Interviewer: The binder, an antibody Fv, covers a patch of helices and neighbouring strands on a bacterial DUF7336 domain-containing protein.

The target is: MTHVFLLWHTHEDEDLPGGEDVKLLGVYSSYLKAEEALNASLTQPGFRDQPAGLEIATYELDRREWTEGYITVRKE

The starting design is: VH: QVQLVQSGAEVKKPGASVKVSCKASGYDFDDYLIHWVRQAPGQGLEWMGYIVPLDDETKYNEKFKGKATMTSDTSASTAYMELSSLRSDDTAVYYCARLGSYSRRLNYWGQGTTVTVSS VL: DIVMTQSPSTLSASVGDRVTITCKASQSIGSLVAWYQQKPGKAPKLLISDQKNLQSGVPSRFSGSGSGTEFTLTISSLQPDDFATYFCQQYLLTSPTFGQGTKLEIK

Predicted complex (target, then binder):
Amino acid sequence: MTHVFLLWHTHEDEDLPGGEDVKLLGVYSSYLKAEEALNASLTQPGFRDQPAGLEIATYELDRREWTEGYITVRKE
Amino acid sequence: QVQLVQSGAEVKKPGASVKVSCKASGYDFDDYLIHWVRQAPGQGLEWMGYIVPLDDETKYNEKFKGKATMTSDTSASTAYMELSSLRSDDTAVYYCARLGSYSRRLNYWGQGTTVTVSS
Amino acid sequence: DIVMTQSPSTLSASVGDRVTITCKASQSIGSLVAWYQQKPGKAPKLLISDQKNLQSGVPSRFSGSGSGTEFTLTISSLQPDDFATYFCQQYLLTSPTFGQGTKLEIK
Repeated sequence: MTHVFLLWHTHEDEDLPGGEDVKLLGVYSSYLKAEEALNASLTQPGFRDQPAGLEIATYELDRREWTEGYITVRKE
Repeated sequence: QVQLVQSGAEVKKPGASVKVSCKASGYDFDDYLIHWVRQAPGQGLEWMGYIVPLDDETKYNEKFKGKATMTSDTSASTAYMELSSLRSDDTAVYYCARLGSYSRRLNYWGQGTTVTVSS
Repeated sequence: DIVMTQSPSTLSASVGDRVTITCKASQSIGSLVAWYQQKPGKAPKLLISDQKNLQSGVPSRFSGSGSGTEFTLTISSLQPDDFATYFCQQYLLTSPTFGQGTKLEIK
């Protein structure tokens, strides 16, 4: 296994900086399992009210996400 | 840019099989499902199923179980659909399609492959 | 499975007409319908999602409305480029289903 499937939900909220609230609902070993969880979420408060926010994404295991350094730019 | 390019038109006799290819470019092939959609002449769109290239999982519309077999070759960034025991009512255009980024709508479509089954 | 039923199957209209195409879902899908345009020999093209969000490059004369089980696509002033077949699709479930299509023909 080199990848997993993440079930996300994004709730748009105009009152927040960036305008959204993002939740990771679960991590699944197969797409079919993530799909089953997505469909189950459609009966739950919040998710059933914004069902378009549900999505399944792949995620590579054992990959270092920050592969480059960073520079902090400080201004007064 | 995302692009799906399908194999050319096929003319087959009843009882034969056909394998349609769908070559993807412009994105990481493993990251997105490939859906297959059928359109018989003068008819609407009919979802056939999908393949998950990452692990070869498939889900079929019940109507096409036993008729269609979906596979993929990650090293070639190509999805395949094989239709077996062809009949005249399998004559149709077959599309591959992919969802948009962060979307559950079919934003990207192949150009279609016409399969004609005639004696 | 969610069955999507379109009406009419064929619609004849003239340039400048306002046309309306209806799609009915067999169960409530909230607002999660997409509309596609298909011209002869071409793949479908996504027009509208969520009833009111036009895809980039889609003319403003296209609009969608409805929620629950009944949805409409409206073209406010028909142009020659709009003669095509139109499909609705539910995307509440991850296994999409389509309406049977509406062919919009020149009168």

How do they meet?

Designer: VH sits over target Phe5, Tyr31 and Leu32, VL covers target Leu38, Leu42 and Pro51, and both reach target Glu35. Every structure and outcome here comes from computed predictions, and none is measured. Binder residues carry VH or VL, numbered sequentially along each chain rather than by an antibody scheme. Each step is compared with the baseline, the best design so far.

Interviewer: What is the verdict on VL leucine 93 to asparagine?

Designer: Neutral, by prediction. Either side chain only grazes target Asn39 and Leu42, so there is probably little to gain or lose by making it polar. Leucine stays.

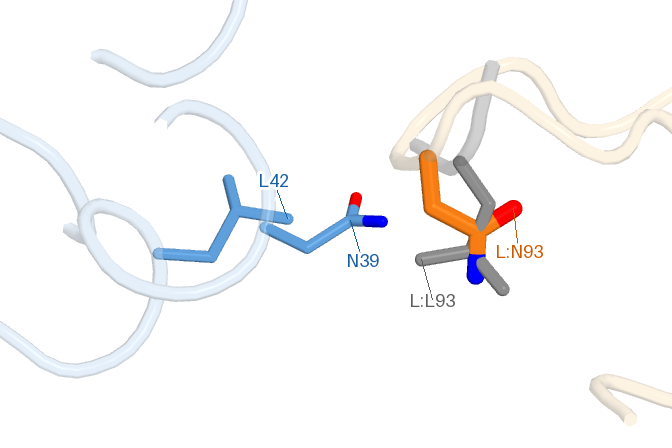
VL leucine 93 to asparagine by target Asn39 and Leu42, with the old side chain gray, the new one orange and target residues blue. Throughout, dashed lines are the polar contacts of just the one model drawn; only those that persist from model to model count as bonds in the text.

Interviewer: Do VH glutamate 57 to tyrosine, VL leucine 32 to phenylalanine and VL leucine 93 to isoleucine together weaken binding?

Designer: Yes, predicted binding is weaker, so they are dropped. In the baseline, VH Glu57 hydrogen-bonds to target Ser30 and the Tyr31 backbone, while VL Leu32 rests on target Pro51 and Ala52. The mutant cannot be placed reliably, and no single mutation can be blamed.

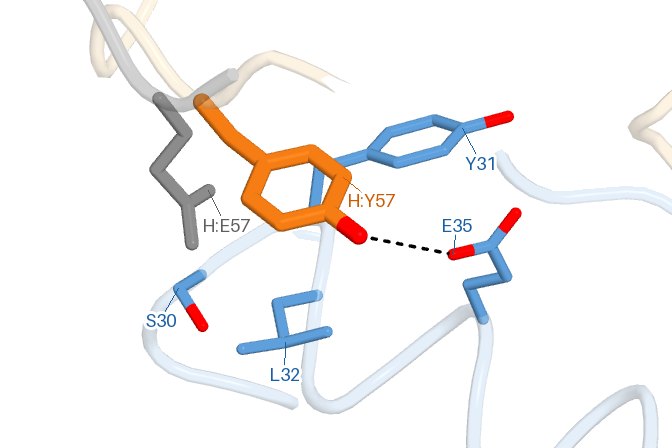
VH glutamate 57 to tyrosine, with target Ser30, Tyr31, Leu32 and Glu35.

Interviewer: Could VH aspartate 31 to glutamine boost affinity?

Designer: No, it is expected to stay level, and the baseline stands. A hydrogen bond to target Thr58 gives way to faint contact with target His3 and Thr58, suggesting that the aspartate side chain contributes little.

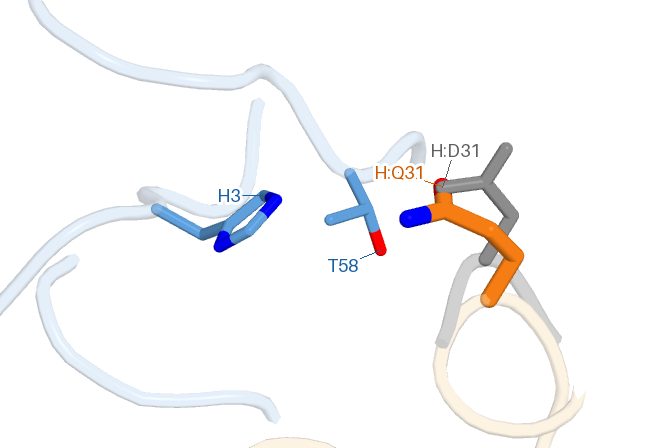
VH aspartate 31 to glutamine, near target His3 and Thr58.

Interviewer: What about VH leucine 33 to proline, VH tyrosine 50 to leucine and VH tyrosine 102 to histidine?

Designer: Beneficial in the predictions, and all three enter the baseline. VH His102 packs against and hydrogen-bonds to target Glu55, which the tyrosine hardly reaches. VH Pro33 keeps the contact with target Tyr31, while VH Leu50 gives up a hydrogen bond to target Glu35 and most of the packing on target Tyr31 and Leu32. Nearby, VH Asp55 gains contact with target Phe5, and VH Glu57 bonds to the target Leu32 backbone. Histidine suits a carboxylate partner, but the credit belongs to the group.

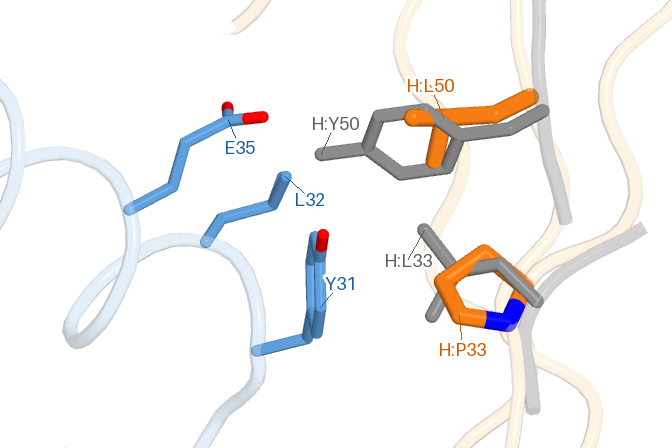
VH tyrosine 50 to leucine and VH leucine 33 to proline, with target Tyr31, Leu32 and Glu35.

Interviewer: Does VL leucine 92 to tyrosine make the binder less effective?

Designer: No, it is modelled as more effective and is carried forward. The ring stays on target Leu42 but loses the leucine's contact with target Pro51. Meanwhile VL Thr94 gains packing and a backbone hydrogen bond with target Asn39. The benefit may come from how the loop settles against that helix, despite some lost VH packing.

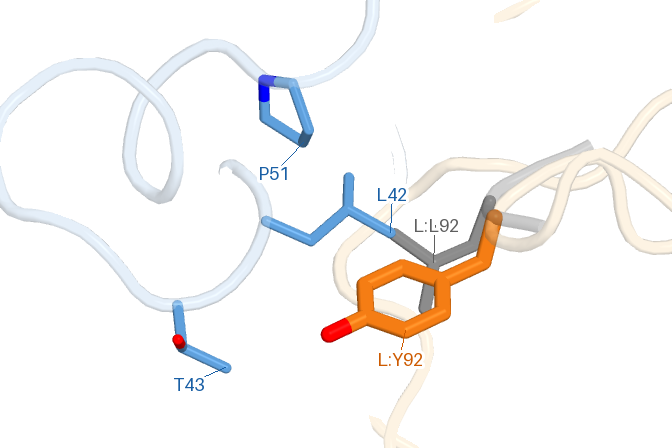
VL leucine 92 to tyrosine, beside target Leu42, Thr43 and Pro51.

Interviewer: Could VH valine 52 to threonine strengthen binding?

Designer: No, computed binding falls, so valine stays. Both pack against target Tyr31, but threonine replaces a methyl with a hydroxyl, which may suit the aromatic ring less well. VH Asp55 and VH Glu57 also lose their bonds to that residue's backbone, though this need not be the cause.

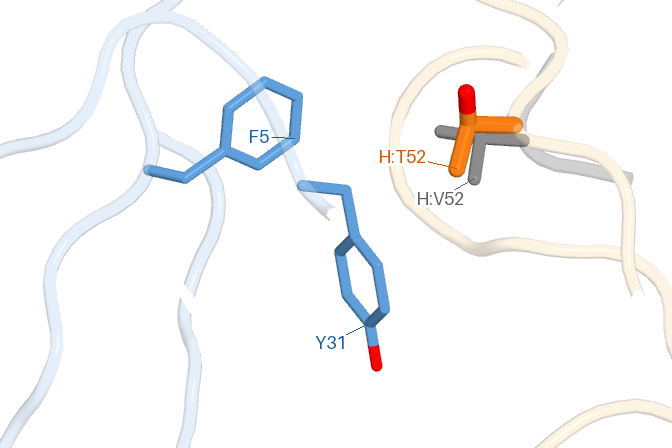
VH valine 52 to threonine, with target Phe5 and Tyr31.

Interviewer: Your verdict on VH leucine 50 to lysine?

Designer: Predicted to be neutral, so leucine remains. It only skims target Leu32 and Glu35, whereas lysine forms a salt bridge with that glutamate. The cost of taking a charge out of water may cancel the gain, and the same two bonds to the target Tyr31 backbone disappear.

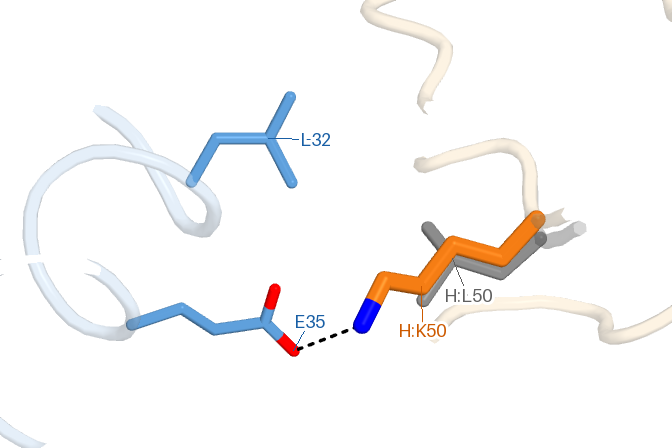
VH leucine 50 to lysine, near target Leu32 and Glu35.

Interviewer: Is the binder less effective with VH leucine 54 to methionine?

Designer: No, it is expected to be about equally effective, and the baseline holds. Both side chains lie against target His3 and Phe5, which seem to accept either hydrophobic shape.

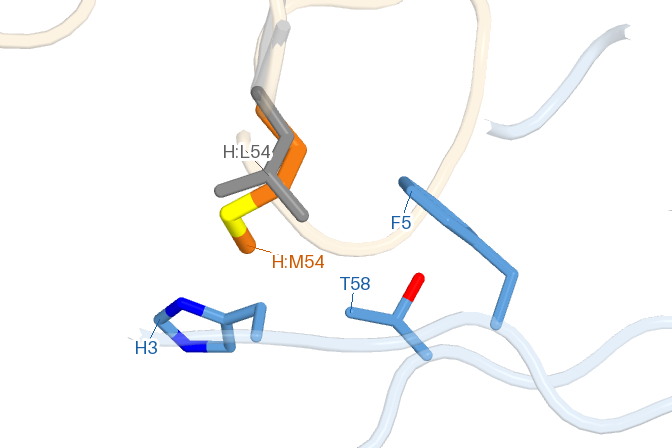
VH leucine 54 to methionine, with target His3, Phe5 and Thr58.

Interviewer: Could VH aspartate 31 to isoleucine, VH arginine 104 to tyrosine and VL tyrosine 91 to glutamate raise affinity?

Designer: No, predicted affinity drops sharply, and none is kept. VH Arg104 hydrogen-bonds to the backbone of target Pro51 and Leu54. Tyrosine keeps its packing on target Leu38 but bonds to the target Ile56 backbone instead. VH Ile31 trades a backbone hydrogen bond for packing on target Thr58, and VL Glu91 loses a slight touch on target Ala52. The arginine's lost bonds are a plausible cause, though not an isolated one.

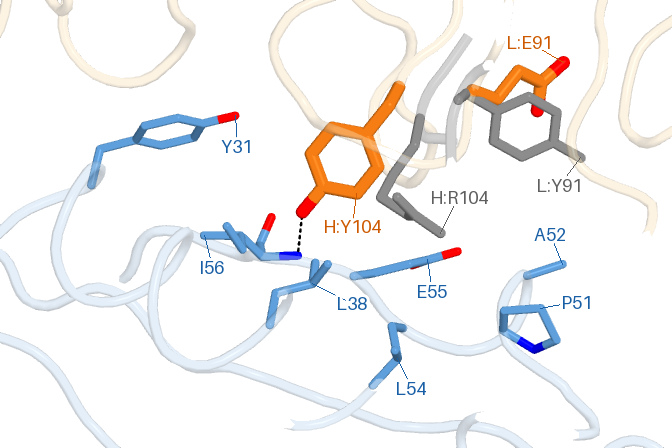
VH arginine 104 to tyrosine and VL tyrosine 91 to glutamate, with target Leu38, Pro51, Ala52, Leu54 and Ile56.

Interviewer: How does VH proline 33 to phenylalanine fare?

Designer: It is computed to be highly detrimental. Proline fits against target Tyr31, while the mutant has no dependable binding arrangement. A large ring probably lacks room here, and proline stays.

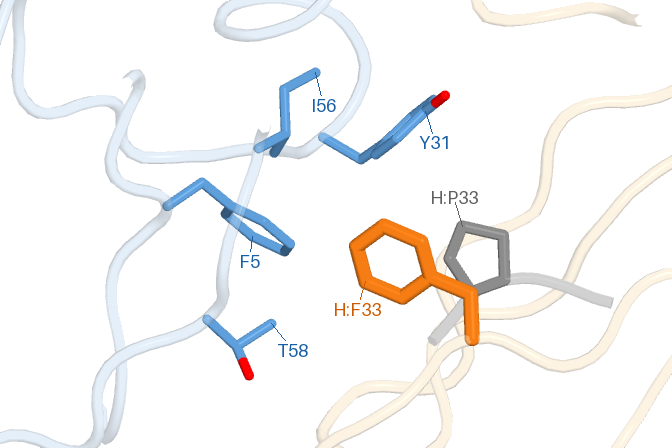
VH proline 33 to phenylalanine, among target Phe5, Tyr31, Ile56 and Thr58.

Interviewer: Do VH leucine 54 to aspartate, VL aspartate 50 to asparagine and VL tyrosine 91 to arginine impair binding?

Designer: Yes, severely in the predictions, so they are discarded. VH Leu54 covers target His3 and Phe5, while both original VL residues just brush target Ala52. A carboxylate against the phenyl ring could be costly, but the mutant's placement is uncertain and any of the three may contribute.

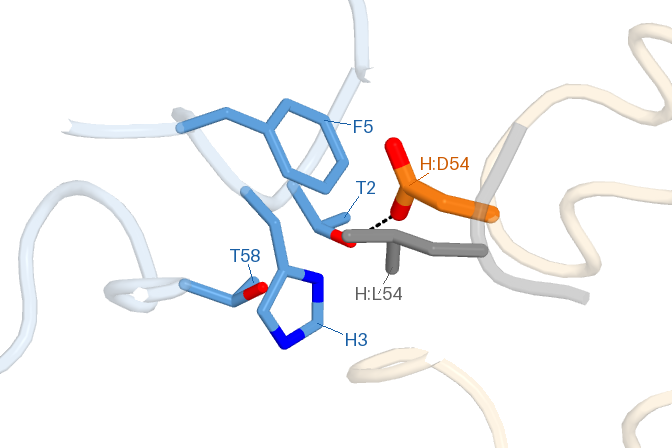
VH leucine 54 to aspartate, with target Thr2, His3, Phe5 and Thr58.

Interviewer: Might VH leucine 54 to histidine, VH arginine 104 to isoleucine and VL tyrosine 92 to methionine tighten binding?

Designer: No, modelled binding is far weaker, and the baseline is unchanged. VH His54 keeps its packing and adds a hydrogen bond to target His3. However, VH Ile104, though still on target Leu38, has no side-chain donors for the backbone of target Pro51 and Leu54, and VL Met92 scarcely reaches target Leu42. Together the losses seem to outweigh the new bond.

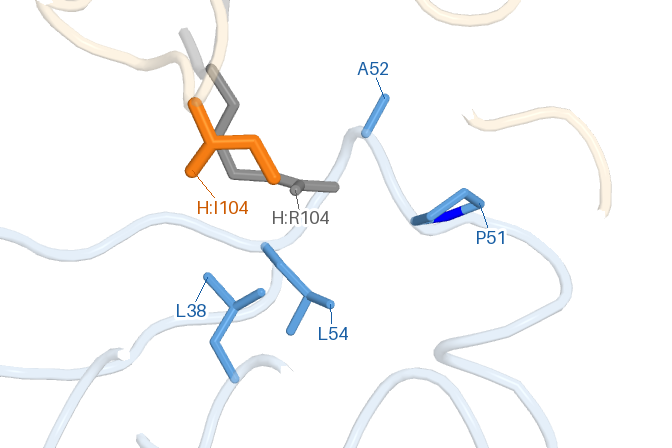
VH arginine 104 to isoleucine, with target Leu38, Pro51, Ala52 and Leu54.

Interviewer: What is the verdict on VH aspartate 55 to asparagine, VH threonine 58 to valine and VL tyrosine 92 to phenylalanine?

Designer: Detrimental, by prediction, so none is adopted. VH Asn55 still touches target Phe5 but loses the bond to the target Tyr31 backbone, and VH residue 58 remains marginal. VL Phe92 stays on target Leu42, yet VL Thr94 loses its hold on target Asn39. The tyrosine hydroxyl may help position that loop, though the accompanying mutations leave this open.

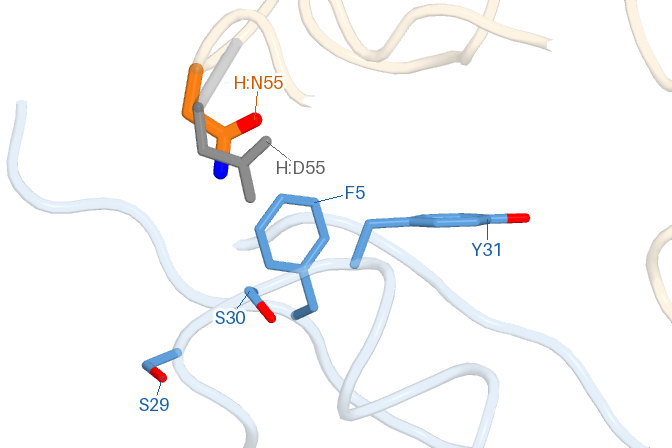
VH aspartate 55 to asparagine, near target Phe5, Ser29, Ser30 and Tyr31.

Interviewer: Does VH glutamate 57 to isoleucine make the binder less effective?

Designer: Yes, it is predicted to be far less effective, and is rejected. Glutamate hydrogen-bonds to target Ser30 and the backbone of target Tyr31 and Leu32. A helix begins there, and its exposed amide groups typically welcome a negative charge. Isoleucine's side chain cannot accept those bonds, and no trustworthy pose emerges.

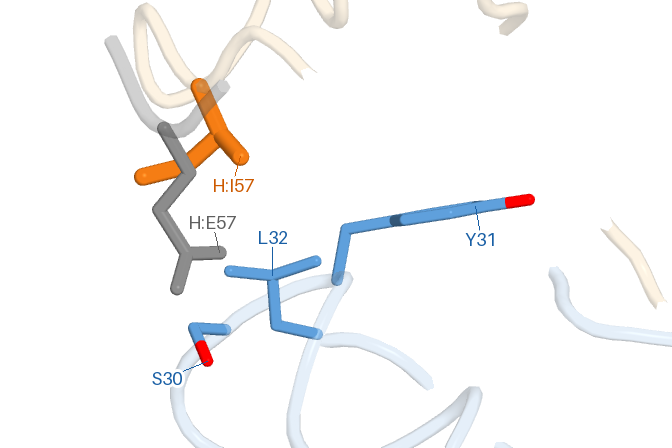
VH glutamate 57 to isoleucine, with target Ser30, Tyr31 and Leu32.

Interviewer: Could VH glutamate 57 to leucine boost affinity?

Designer: No, expected affinity falls steeply, again without a settled pose. Leucine might seem a match for target Leu32, which glutamate also leans on, but the hydrogen bonds apparently matter more. Glutamate stays.

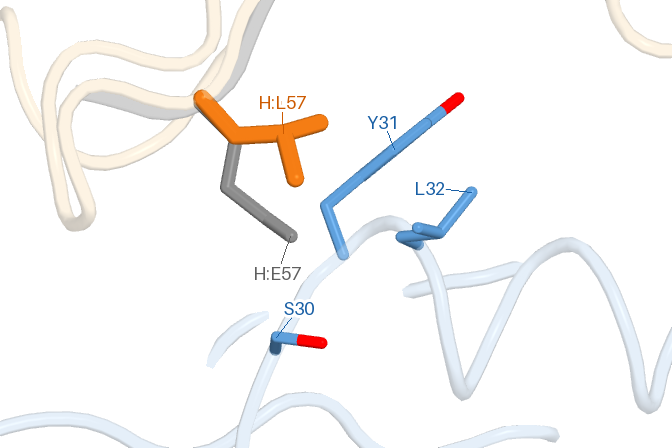
VH glutamate 57 to leucine, beside target Ser30, Tyr31 and Leu32.

Interviewer: And the verdict on VH arginine 104 to glutamate?

Designer: Strongly detrimental as modelled, so arginine remains. Its packing on target Leu38 and bonds to target Pro51 and Leu54 vanish, and glutamate finds no lasting partner. Backbone carbonyls need hydrogen-bond donors, which probably explains the preference. This single mutation shows that the position matters in its own right.

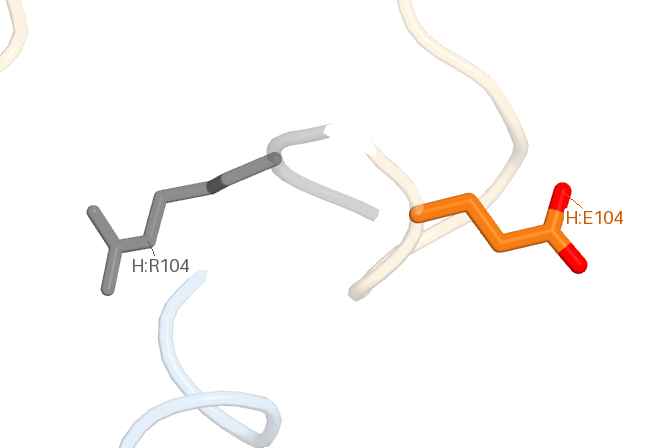
VH arginine 104 to glutamate, with the old binder laid onto the new pose.

Interviewer: Do VH glutamate 57 to tryptophan, VH lysine 59 to asparagine and VL threonine 94 to tyrosine weaken binding?

Designer: Yes, computed binding is much weaker, and the baseline holds. They remove the carboxylate at target Ser30, the lysine's salt bridge to target Glu35, and the small side chain bonding to target Glu35 and Asn39. Bulky rings may disrupt this polar network, but the complex is too uncertain to show how.

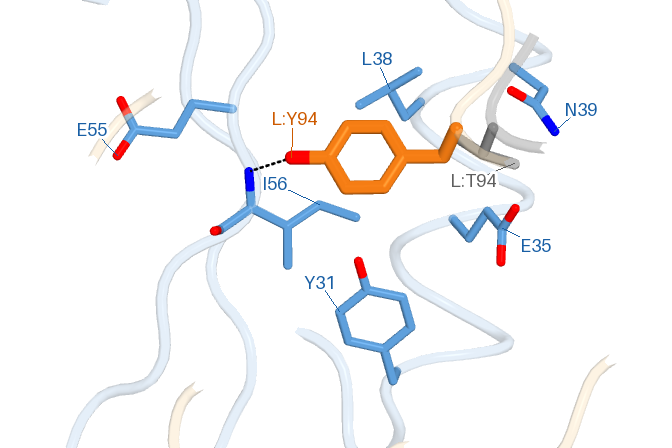
VL threonine 94 to tyrosine, with target residues including Glu35, Leu38 and Asn39.

Interviewer: Could VH aspartate 31 to glycine strengthen binding?

Designer: Yes, it is predicted to, and it joins the baseline. The hydrogen bond to target Thr58 comes from the binder's backbone here, so it survives. VH Asp28 gains packing and a hydrogen bond with target His3, perhaps because glycine lets the loop adjust. The gain comes even though VH Asp28 nears the like-charged target Glu60, VH Asp55 leaves target Phe5, and both bonds to the target Tyr31 backbone are lost.

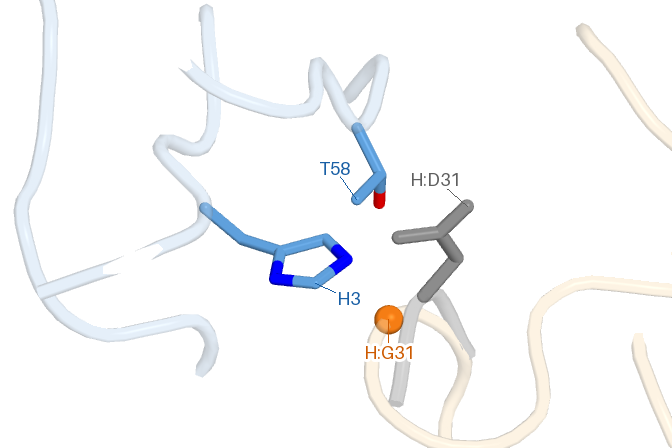
VH aspartate 31 to glycine near target His3 and Thr58, with the old binder laid onto the new pose.

Interviewer: Which design comes out best overall?

Designer: The one combining VH Gly31, Pro33, Leu50 and His102 with VL Tyr92. It is predicted to be far better than the start, with moderate confidence in its interface.

Its sequence is: VH: QVQLVQSGAEVKKPGASVKVSCKASGYDFDGYPIHWVRQAPGQGLEWMGLIVPLDDETKYNEKFKGKATMTSDTSASTAYMELSSLRSDDTAVYYCARLGSHSRRLNYWGQGTTVTVSS VL: DIVMTQSPSTLSASVGDRVTITCKASQSIGSLVAWYQQKPGKAPKLLISDQKNLQSGVPSRFSGSGSGTEFTLTISSLQPDDFATYFCQQYYLTSPTFGQGTKLEIK

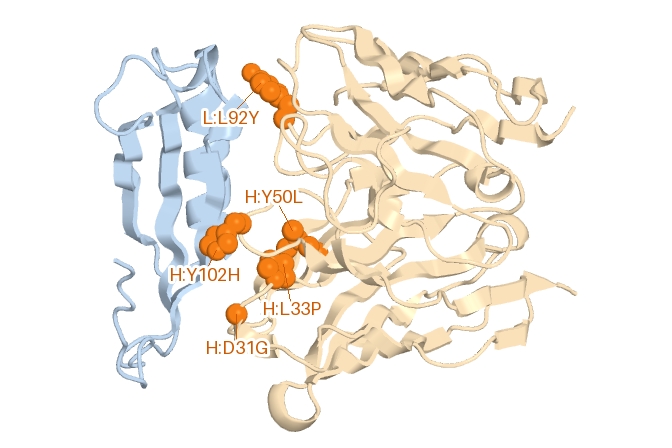
The whole final complex, with the target pale blue, the binder pale orange and side chains that differ from the start as orange spheres.

Interviewer: So what does this target want from a binder?

Designer: The predictions most clearly favor glutamate at VH 57, by target Ser30 at the start of a helix, and arginine at VH 104, donating to the backbone of target Pro51 and Leu54. Supporting polar contacts, whose positions change only in groups, join VH Lys59 to target Glu35, VH His102 to target Glu55, and VL Thr94 to target Glu35 and Asn39.

Around these, they favor compact nonpolar residues at VH 33 and 52 against target Tyr31, leucine or methionine at VH 54 over target His3 and Phe5, tyrosine at VL 92 on target Leu42, and glycine at VH 31. They disfavor hydrophobic replacements at VH 57, reversed charge at VH 104, a large ring at VH 33 and a hydroxyl at VH 52. An added salt bridge, as at VH 50, does not by itself ensure better predicted binding.